Engineer: Which surface of the target does this binder cover? The target is a DUF190 domain-containing protein from Acidimicrobiales, possibly just one domain of it, and the binder is a nanobody.

Target sequence: MDEIATKVSIFFSEDDRLHHHSLHEAVLNRAKDYGVTGATVWRGIEGFGRSGHVRTSRFPDANTGLPLVVELIDSPERMEDFLMTIGDLAHGFLVTKEEVRVTRIQIPAS

Starting nanobody: QVQLVESGGGLVQVGGSLRLSCVVSGSVPEMKFLGWYRQAPGKRREMVADINKKLIGFYAGSVKGRFTISRDNAKKTSYLQMNNVKPEDTGVYYCRLRSRSEYWGQGTQVTVSS

In silico complex, binder last:
Amino acid sequence: MDEIATKVSIFFSEDDRLHHHSLHEAVLNRAKDYGVTGATVWRGIEGFGRSGHVRTSRFPDANTGLPLVVELIDSPERMEDFLMTIGDLAHGFLVTKEEVRVTRIQIPAS
Amino acid sequence: QVQLVESGGGLVQVGGSLRLSCVVSGSVPEMKFLGWYRQAPGKRREMVADINKKLIGFYAGSVKGRFTISRDNAKKTSYLQMNNVKPEDTGVYYCRLRSRSEYWGQGTQVTVSS
Repeated sequence: MDEIATKVSIFFSEDDRLHHHSLHEAVLNRAKDYGVTGATVWRGIEGFGRSGHVRTSRFPDANTGLPLVVELIDSPERMEDFLMTIGDLAHGFLVTKEEVRVTRIQIPAS
Repeated sequence: QVQLVESGGGLVQVGGSLRLSCVVSGSVPEMKFLGWYRQAPGKRREMVADINKKLIGFYAGSVKGRFTISRDNAKKTSYLQMNNVKPEDTGVYYCRLRSRSEYWGQGTQVTVSS
């Protein structure tokens, strides 16, 4: 019994901020308050994005923010609505969307 | 049954303000979210603002900083304060209640003139 959902990935780095808050934390908190079905922040070991600046854990220097991905999952309609609320946080950042099938693993009642 | 009735729509000049109200009545379920959506001519209905039980508001980027959503749980009413309106804010504004199901109002017209 698969459900169709939208999976969204938003590409940040640890250095991306709005005022006093990291952008990935701000998106995660808003997703939680909005009731998005699932959200996870992934930390990359190496990568580059919009700035073209390579970020890497190969040289553990506190001045180099690592790449982050905020992954969100919800129904297509709810995800579309949520994304409209985060323009102030995610404007200009790379966002990918994909259709996924979601199921819950269950033990049969019999 | 649940009824949602919008009011406060009308004509407003660019840069002006307007306040919309939505009263929820009948056998009202838990009001998890009260929201406002809008539809401009020839466009799909889009989210404008939403507010949860903890009074946390959520806004489309196009209206953030200009519009404010609020709710009065005792009166079962949501409000949309529209400030510094623009021509692109023209459309029919619909109230939505999200509970286990969704409930919609009939809409109120907002027209922004220069």

Analyst: It covers a helical face rich in acidic side chains. One stretch of the target presents R30, D33 and Y34, and another E77, R78, E80, D81, M84, T85 and D88. Numbering runs sequentially along each chain, with no antibody scheme. Structures and effects alike are computed, not measured. Each step is compared with the template, the best design so far.

Engineer: Start with F58L in the binder's CDR2. The phenylalanine rests against the target's R30, D33, Y34 and T85.

Analyst: Predicted binding is sharply reduced, and the binder has no dependable placement. Leucine is still hydrophobic, but probably cannot replace a flat ring that spans both helical stretches.

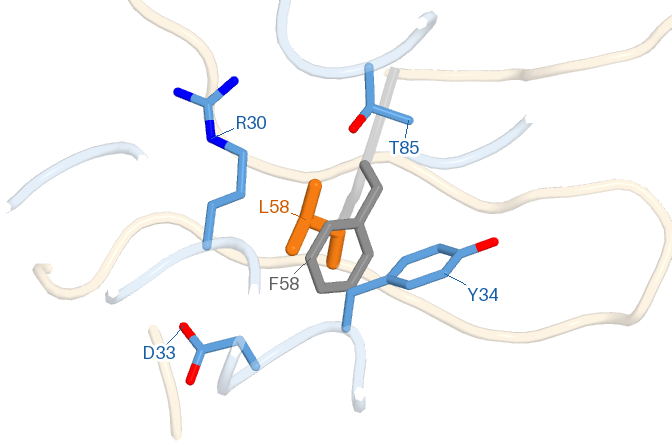
F58L beside the target's R30, D33, Y34 and T85, with the old side chain gray, the new one orange and target residues blue. Throughout, dashed lines are the polar contacts of just the one model drawn; some don't hold up in repeat predictions, and the text doesn't count them.

Engineer: What about R98S in CDR3? That arginine sits near another positive charge, the target's R78.

Analyst: The predicted effect is strongly negative, leaving the docking uncertain. Removing an apparent repulsion sounds attractive, but the long, charged side chain may contribute more on this acidic face than it costs.

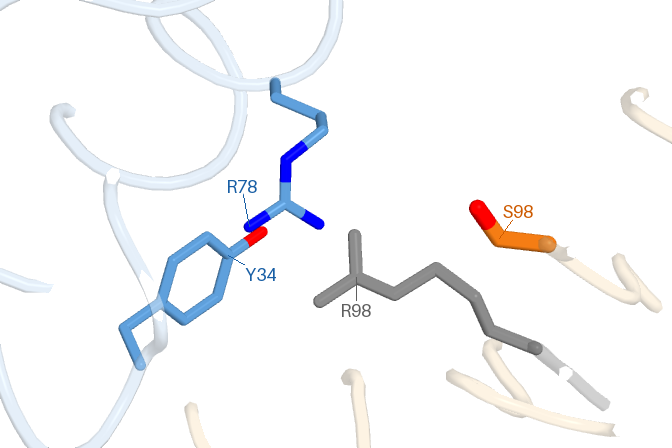
R98S with the target's Y34 and R78.

Engineer: The binder's D50, in CDR2, only grazes the target's Y34. How does D50L fare?

Analyst: The modelled interface deteriorates badly, with no reliable binding mode. So light a contact does not explain that. The aspartate may support the binder's own structure or a polar network that leucine cannot join.

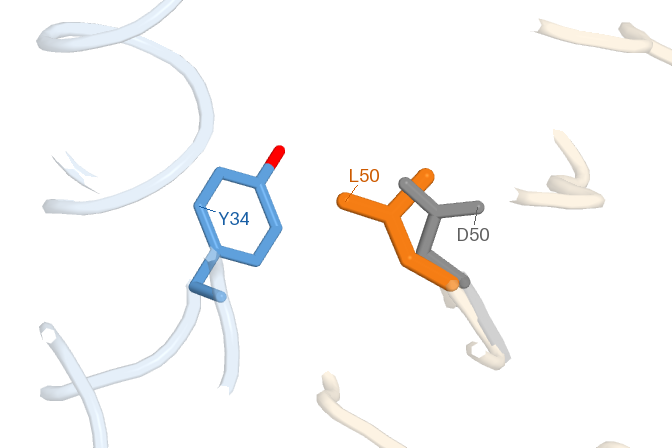
D50L overlaid on the template's pose, near the target's Y34.

Engineer: R96Y changes a CDR3 arginine that forms a salt bridge with the target's D81.

Analyst: It is expected to hurt a great deal, and the complex no longer settles into a clear arrangement. Tyrosine removes the positive charge and brings a rigid ring, and either could be the problem.

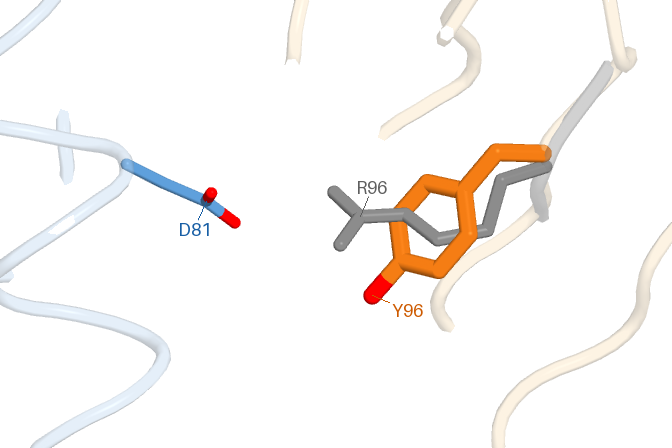
R96Y overlaid on the template's pose, near the target's D81.

Engineer: And I56H in CDR2, where the isoleucine lies against the target's D33?

Analyst: Predicted binding is essentially unchanged, so the template stays. Histidine keeps that contact and hydrogen-bonds to D33, while the binder's D50 gains a hydrogen bond to the target's Y34. Such bonds may simply trade against bonds to water, giving no net benefit.

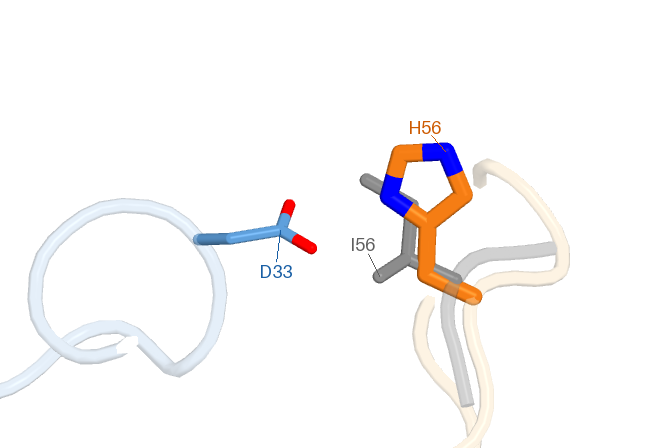
I56H beside the target's D33.

Engineer: E102D shortens an acidic CDR3 side chain that lies near the target's E77, also negative.

Analyst: The modelled interface improves, and E102D enters the template. The aspartate is still near E77, but the binder's R96 now forms a salt bridge with that glutamate too. The shorter side chain may leave more room for this pairing.

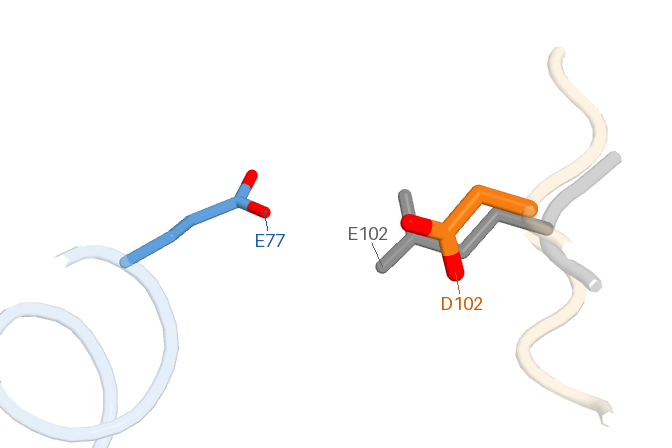
E102D beside the target's E77.

Engineer: In this template, the binder's R98 hydrogen-bonds to the target's Y34 and pairs with D81, while remaining near R78. What does R98Y do?

Analyst: Predicted binding falls steeply, and the binder's position becomes doubtful. Tyrosine offers bulk and a hydroxyl but cannot form a salt bridge. Together with serine, it suggests that arginine's charge and reach both matter.

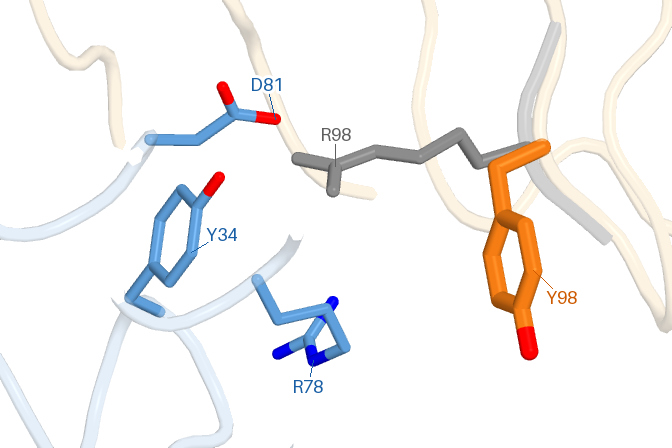
R98Y overlaid on the template's pose, with the target's Y34, R78 and D81.

Engineer: F58W puts a larger ring where the binder touches the target's R30, D33, Y34 and T85.

Analyst: The predicted effect is heavily negative, with no trustworthy docking. Being aromatic is apparently not enough. Tryptophan may crowd a site that phenylalanine already fills.

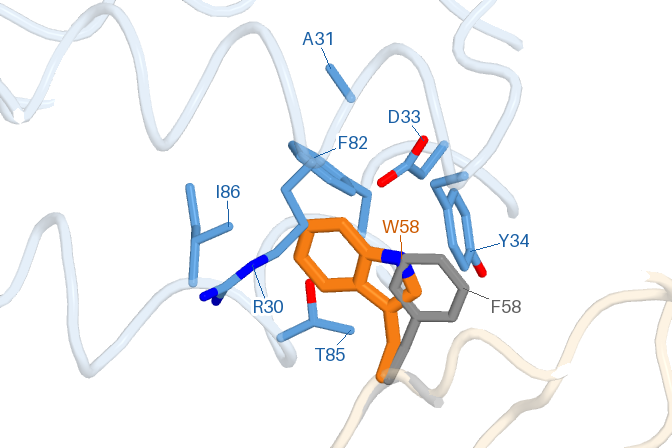
F58W overlaid on the template's pose, among the target's R30, A31, D33, Y34, F82, T85 and I86.

Engineer: How about R96Y with E102D present, now that the arginine bridges to both E77 and D81 on the target?

Analyst: Again the modelled interface deteriorates severely, and the placement is unresolved. A neutral, bulky ring seems a poor match for these carboxylates in either background.

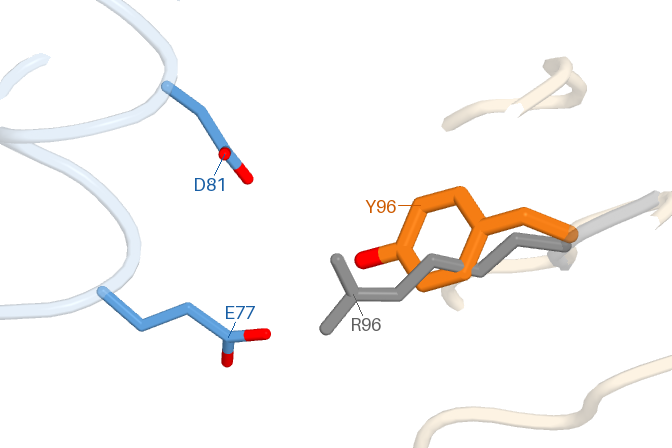
R96Y overlaid on the template's pose, near the target's E77 and D81.

Engineer: F33S replaces a CDR1 phenylalanine that leans on the target's Y34.

Analyst: Predicted binding is improved, and F33S joins E102D in the template. The serine makes no lasting contact with the target, so the contacts do not explain the gain. Perhaps losing the ring lets neighbouring side chains settle better around Y34.

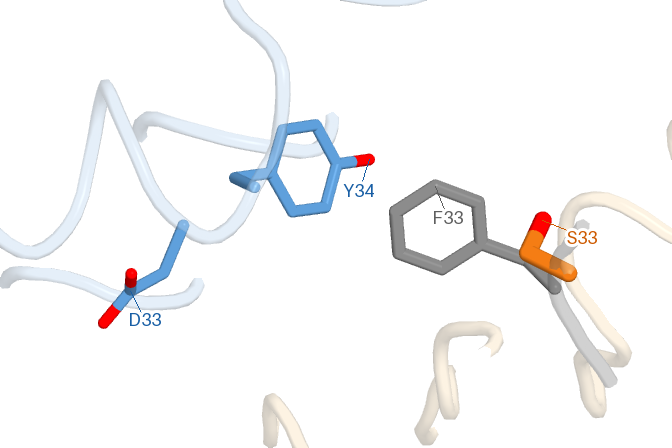
F33S with the target's D33 and Y34.

Engineer: Consider F58D, an acid in place of the binder ring that meets the target's R30, D33, Y34 and T85.

Analyst: That is expected to hurt badly, and no convincing arrangement emerges. Aspartate might in principle pair with R30, but it gives up the ring's broad surface and brings negative charge near the target's D33.

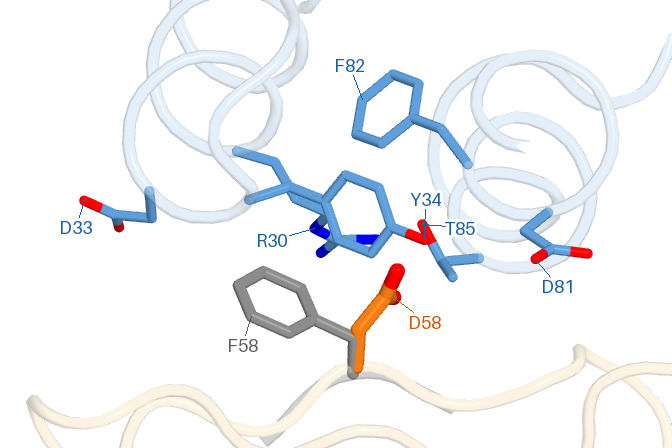
F58D overlaid on the template's pose, among the target's R30, D33, Y34, D81, F82 and T85.

Engineer: The binder's R96 now has a salt bridge with the target's E77 alone. What happens with R96K?

Analyst: The predicted effect is positive, so the template becomes F33S/R96K/E102D. Lysine holds no steady contact with the target, so that salt bridge appears dispensable, and the gain has no evident contact behind it. Given the tyrosine results, a flexible positive side chain may suit this acidic neighbourhood even without a fixed partner.

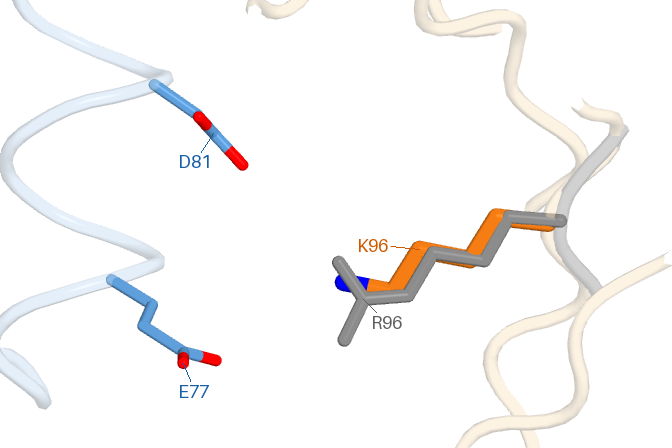
R96K with the target's E77 and D81.

Engineer: Y59F removes a hydroxyl from a CDR2 residue that just brushes the target's M84 and T85.

Analyst: The modelled interface is about the same, and the mutation is not kept. Phenylalanine brushes the same residues, suggesting that the hydroxyl adds little there.

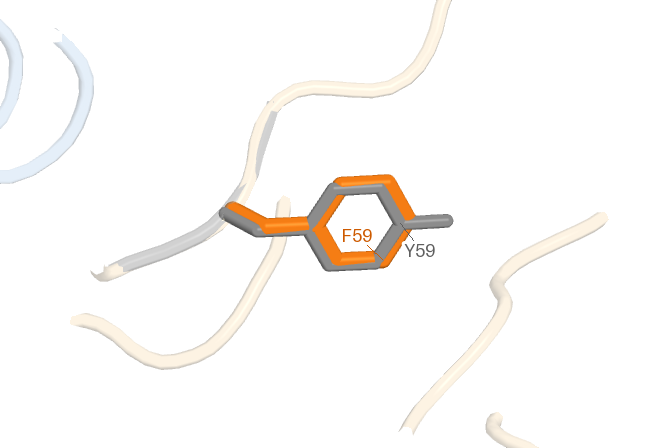
Y59F, with no target residue close enough to be drawn.

Engineer: What of F58Q, a neutral polar side chain at the binder's contact with the target's R30, D33, Y34 and T85?

Analyst: Predicted binding is greatly reduced, with the docking again uncertain. Since leucine, tryptophan and aspartate also fare poorly, the site probably depends on phenylalanine's particular size and flat, nonpolar shape.

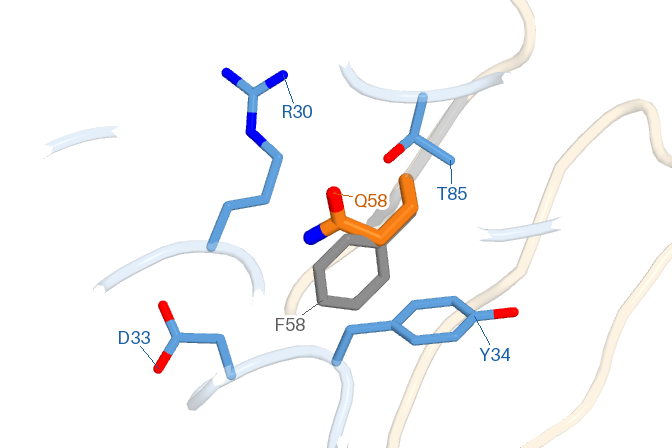
F58Q overlaid on the template's pose, beside the target's R30, D33, Y34 and T85.

Engineer: L55G removes a CDR2 side chain that has no persistent contact with the target.

Analyst: The predicted effect is neutral, and the template keeps leucine. Glycine makes no steady contact either, and the loop seems to tolerate the added flexibility.

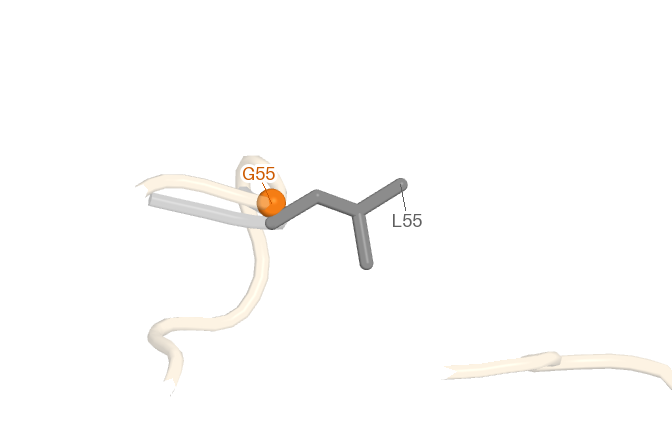
L55G, with no target residue near enough to be drawn.

Engineer: The binder's N52, in CDR2, hydrogen-bonds to the backbone of the target's D33. How does N52Y do?

Analyst: The modelled interface deteriorates markedly, and the binder loses its well-defined position. Bonding to a backbone demands precise distance and direction. Tyrosine is likely too long to reproduce asparagine's bond and may crowd the target.

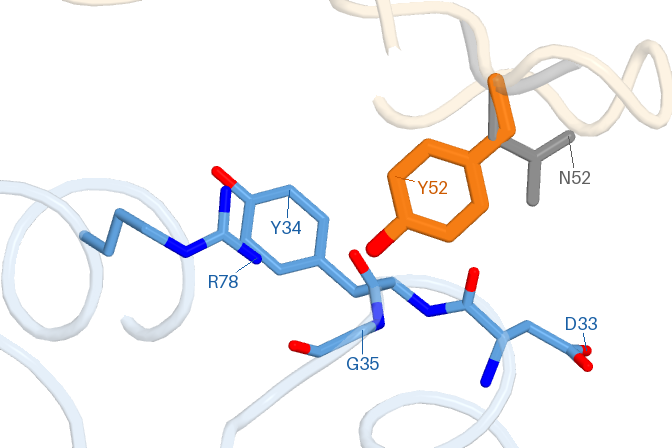
N52Y overlaid on the template's pose, with the target's D33, Y34, G35 and R78.

Engineer: K53D reverses a charge in CDR2, at a lysine that does not steadily touch the target.

Analyst: Predicted binding is effectively unchanged, and the lysine stays. Aspartate also remains out of contact. Even against an acidic face, charge seems to matter little this far from the surface.

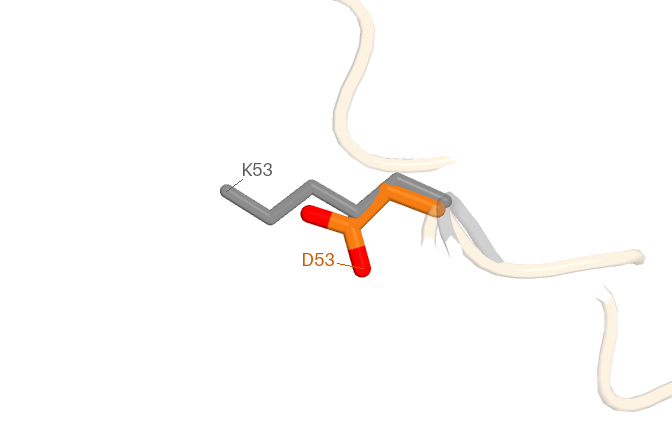
K53D, with no target residue within drawing range.

Engineer: What about R98Y in the present template, where the binder's arginine lies against the target's R78 despite their matching charges?

Analyst: It is once more expected to hurt severely, leaving no credible placement. Arginines can stack against each other, especially with acids nearby to offset their charge, which may be why this pairing is less unfavorable than it looks.

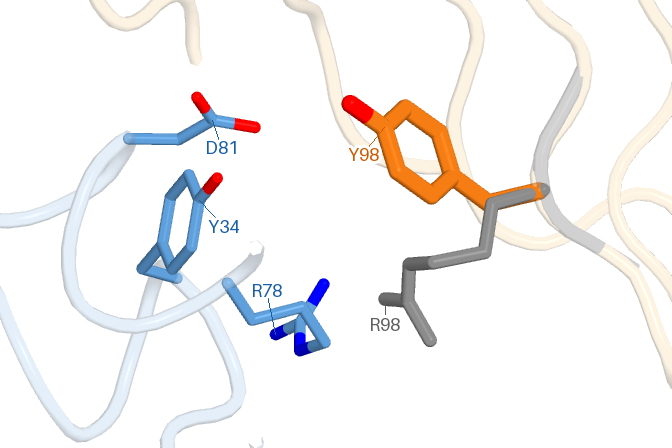
R98Y overlaid on the template's pose, near the target's Y34, R78 and D81.

Engineer: S101G changes a CDR3 serine with no regular target contact.

Analyst: The modelled interface holds level, so the template is retained. Glycine does not engage the target either, and the serine side chain appears to contribute little.

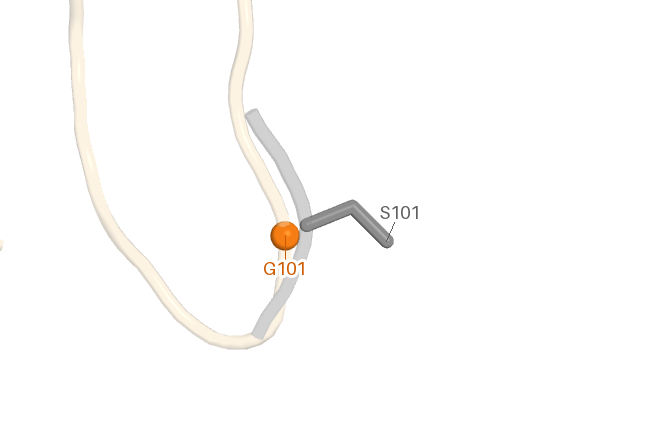
S101G, with no target residue close enough to be shown.

Engineer: Which design comes out best overall?

Analyst: The one carrying F33S/R96K/E102D. Its predicted binding is greatly improved over the start, though confidence in the modelled interface is only moderate.

Final nanobody: QVQLVESGGGLVQVGGSLRLSCVVSGSVPEMKSLGWYRQAPGKRREMVADINKKLIGFYAGSVKGRFTISRDNAKKTSYLQMNNVKPEDTGVYYCKLRSRSDYWGQGTQVTVSS

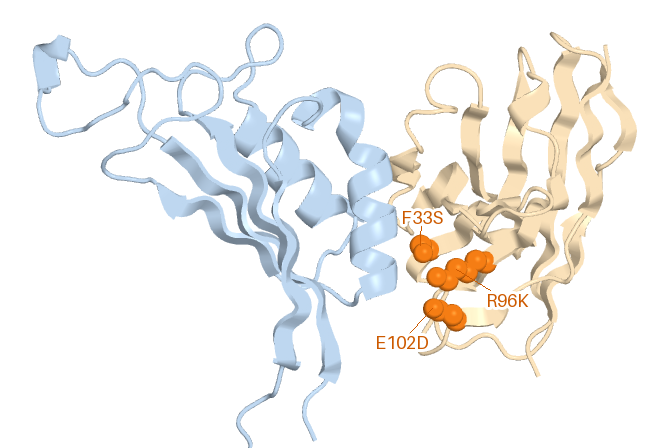
The whole final complex, with the target pale blue, the binder pale orange and the side chains that differ from the start as orange spheres.

Engineer: So what does this target want from a binder?

Analyst: The predictions favor phenylalanine at binder position 58, against the target's R30, D33, Y34 and T85. They favor a compact asparagine at 52 for the backbone of the target's D33, arginine at 98 beside the target's R78, and keeping the binder's D50. Position 56 accepts isoleucine or histidine.

The framework carries much of the remaining modelled interface, although no step tests it. The binder's Y37 hydrogen-bonds to D81, M47 lies against D81 and T85, A60 touches M84, and G61 bonds to M84 backbone to backbone. The binder's R44 and K64 form salt bridges with the target's E80 and D88.

Around that core, the predictions favor smaller side chains: serine at binder position 33, a still positive lysine at 96, and aspartate at 102. The mutations tried at 53, 55, 59 and 101 make little difference. They disfavor tyrosine at 52, 96 or 98, leucine at 50, and every replacement tried at 58, and they caution against removing the binder's R98 merely because a like charge sits nearby.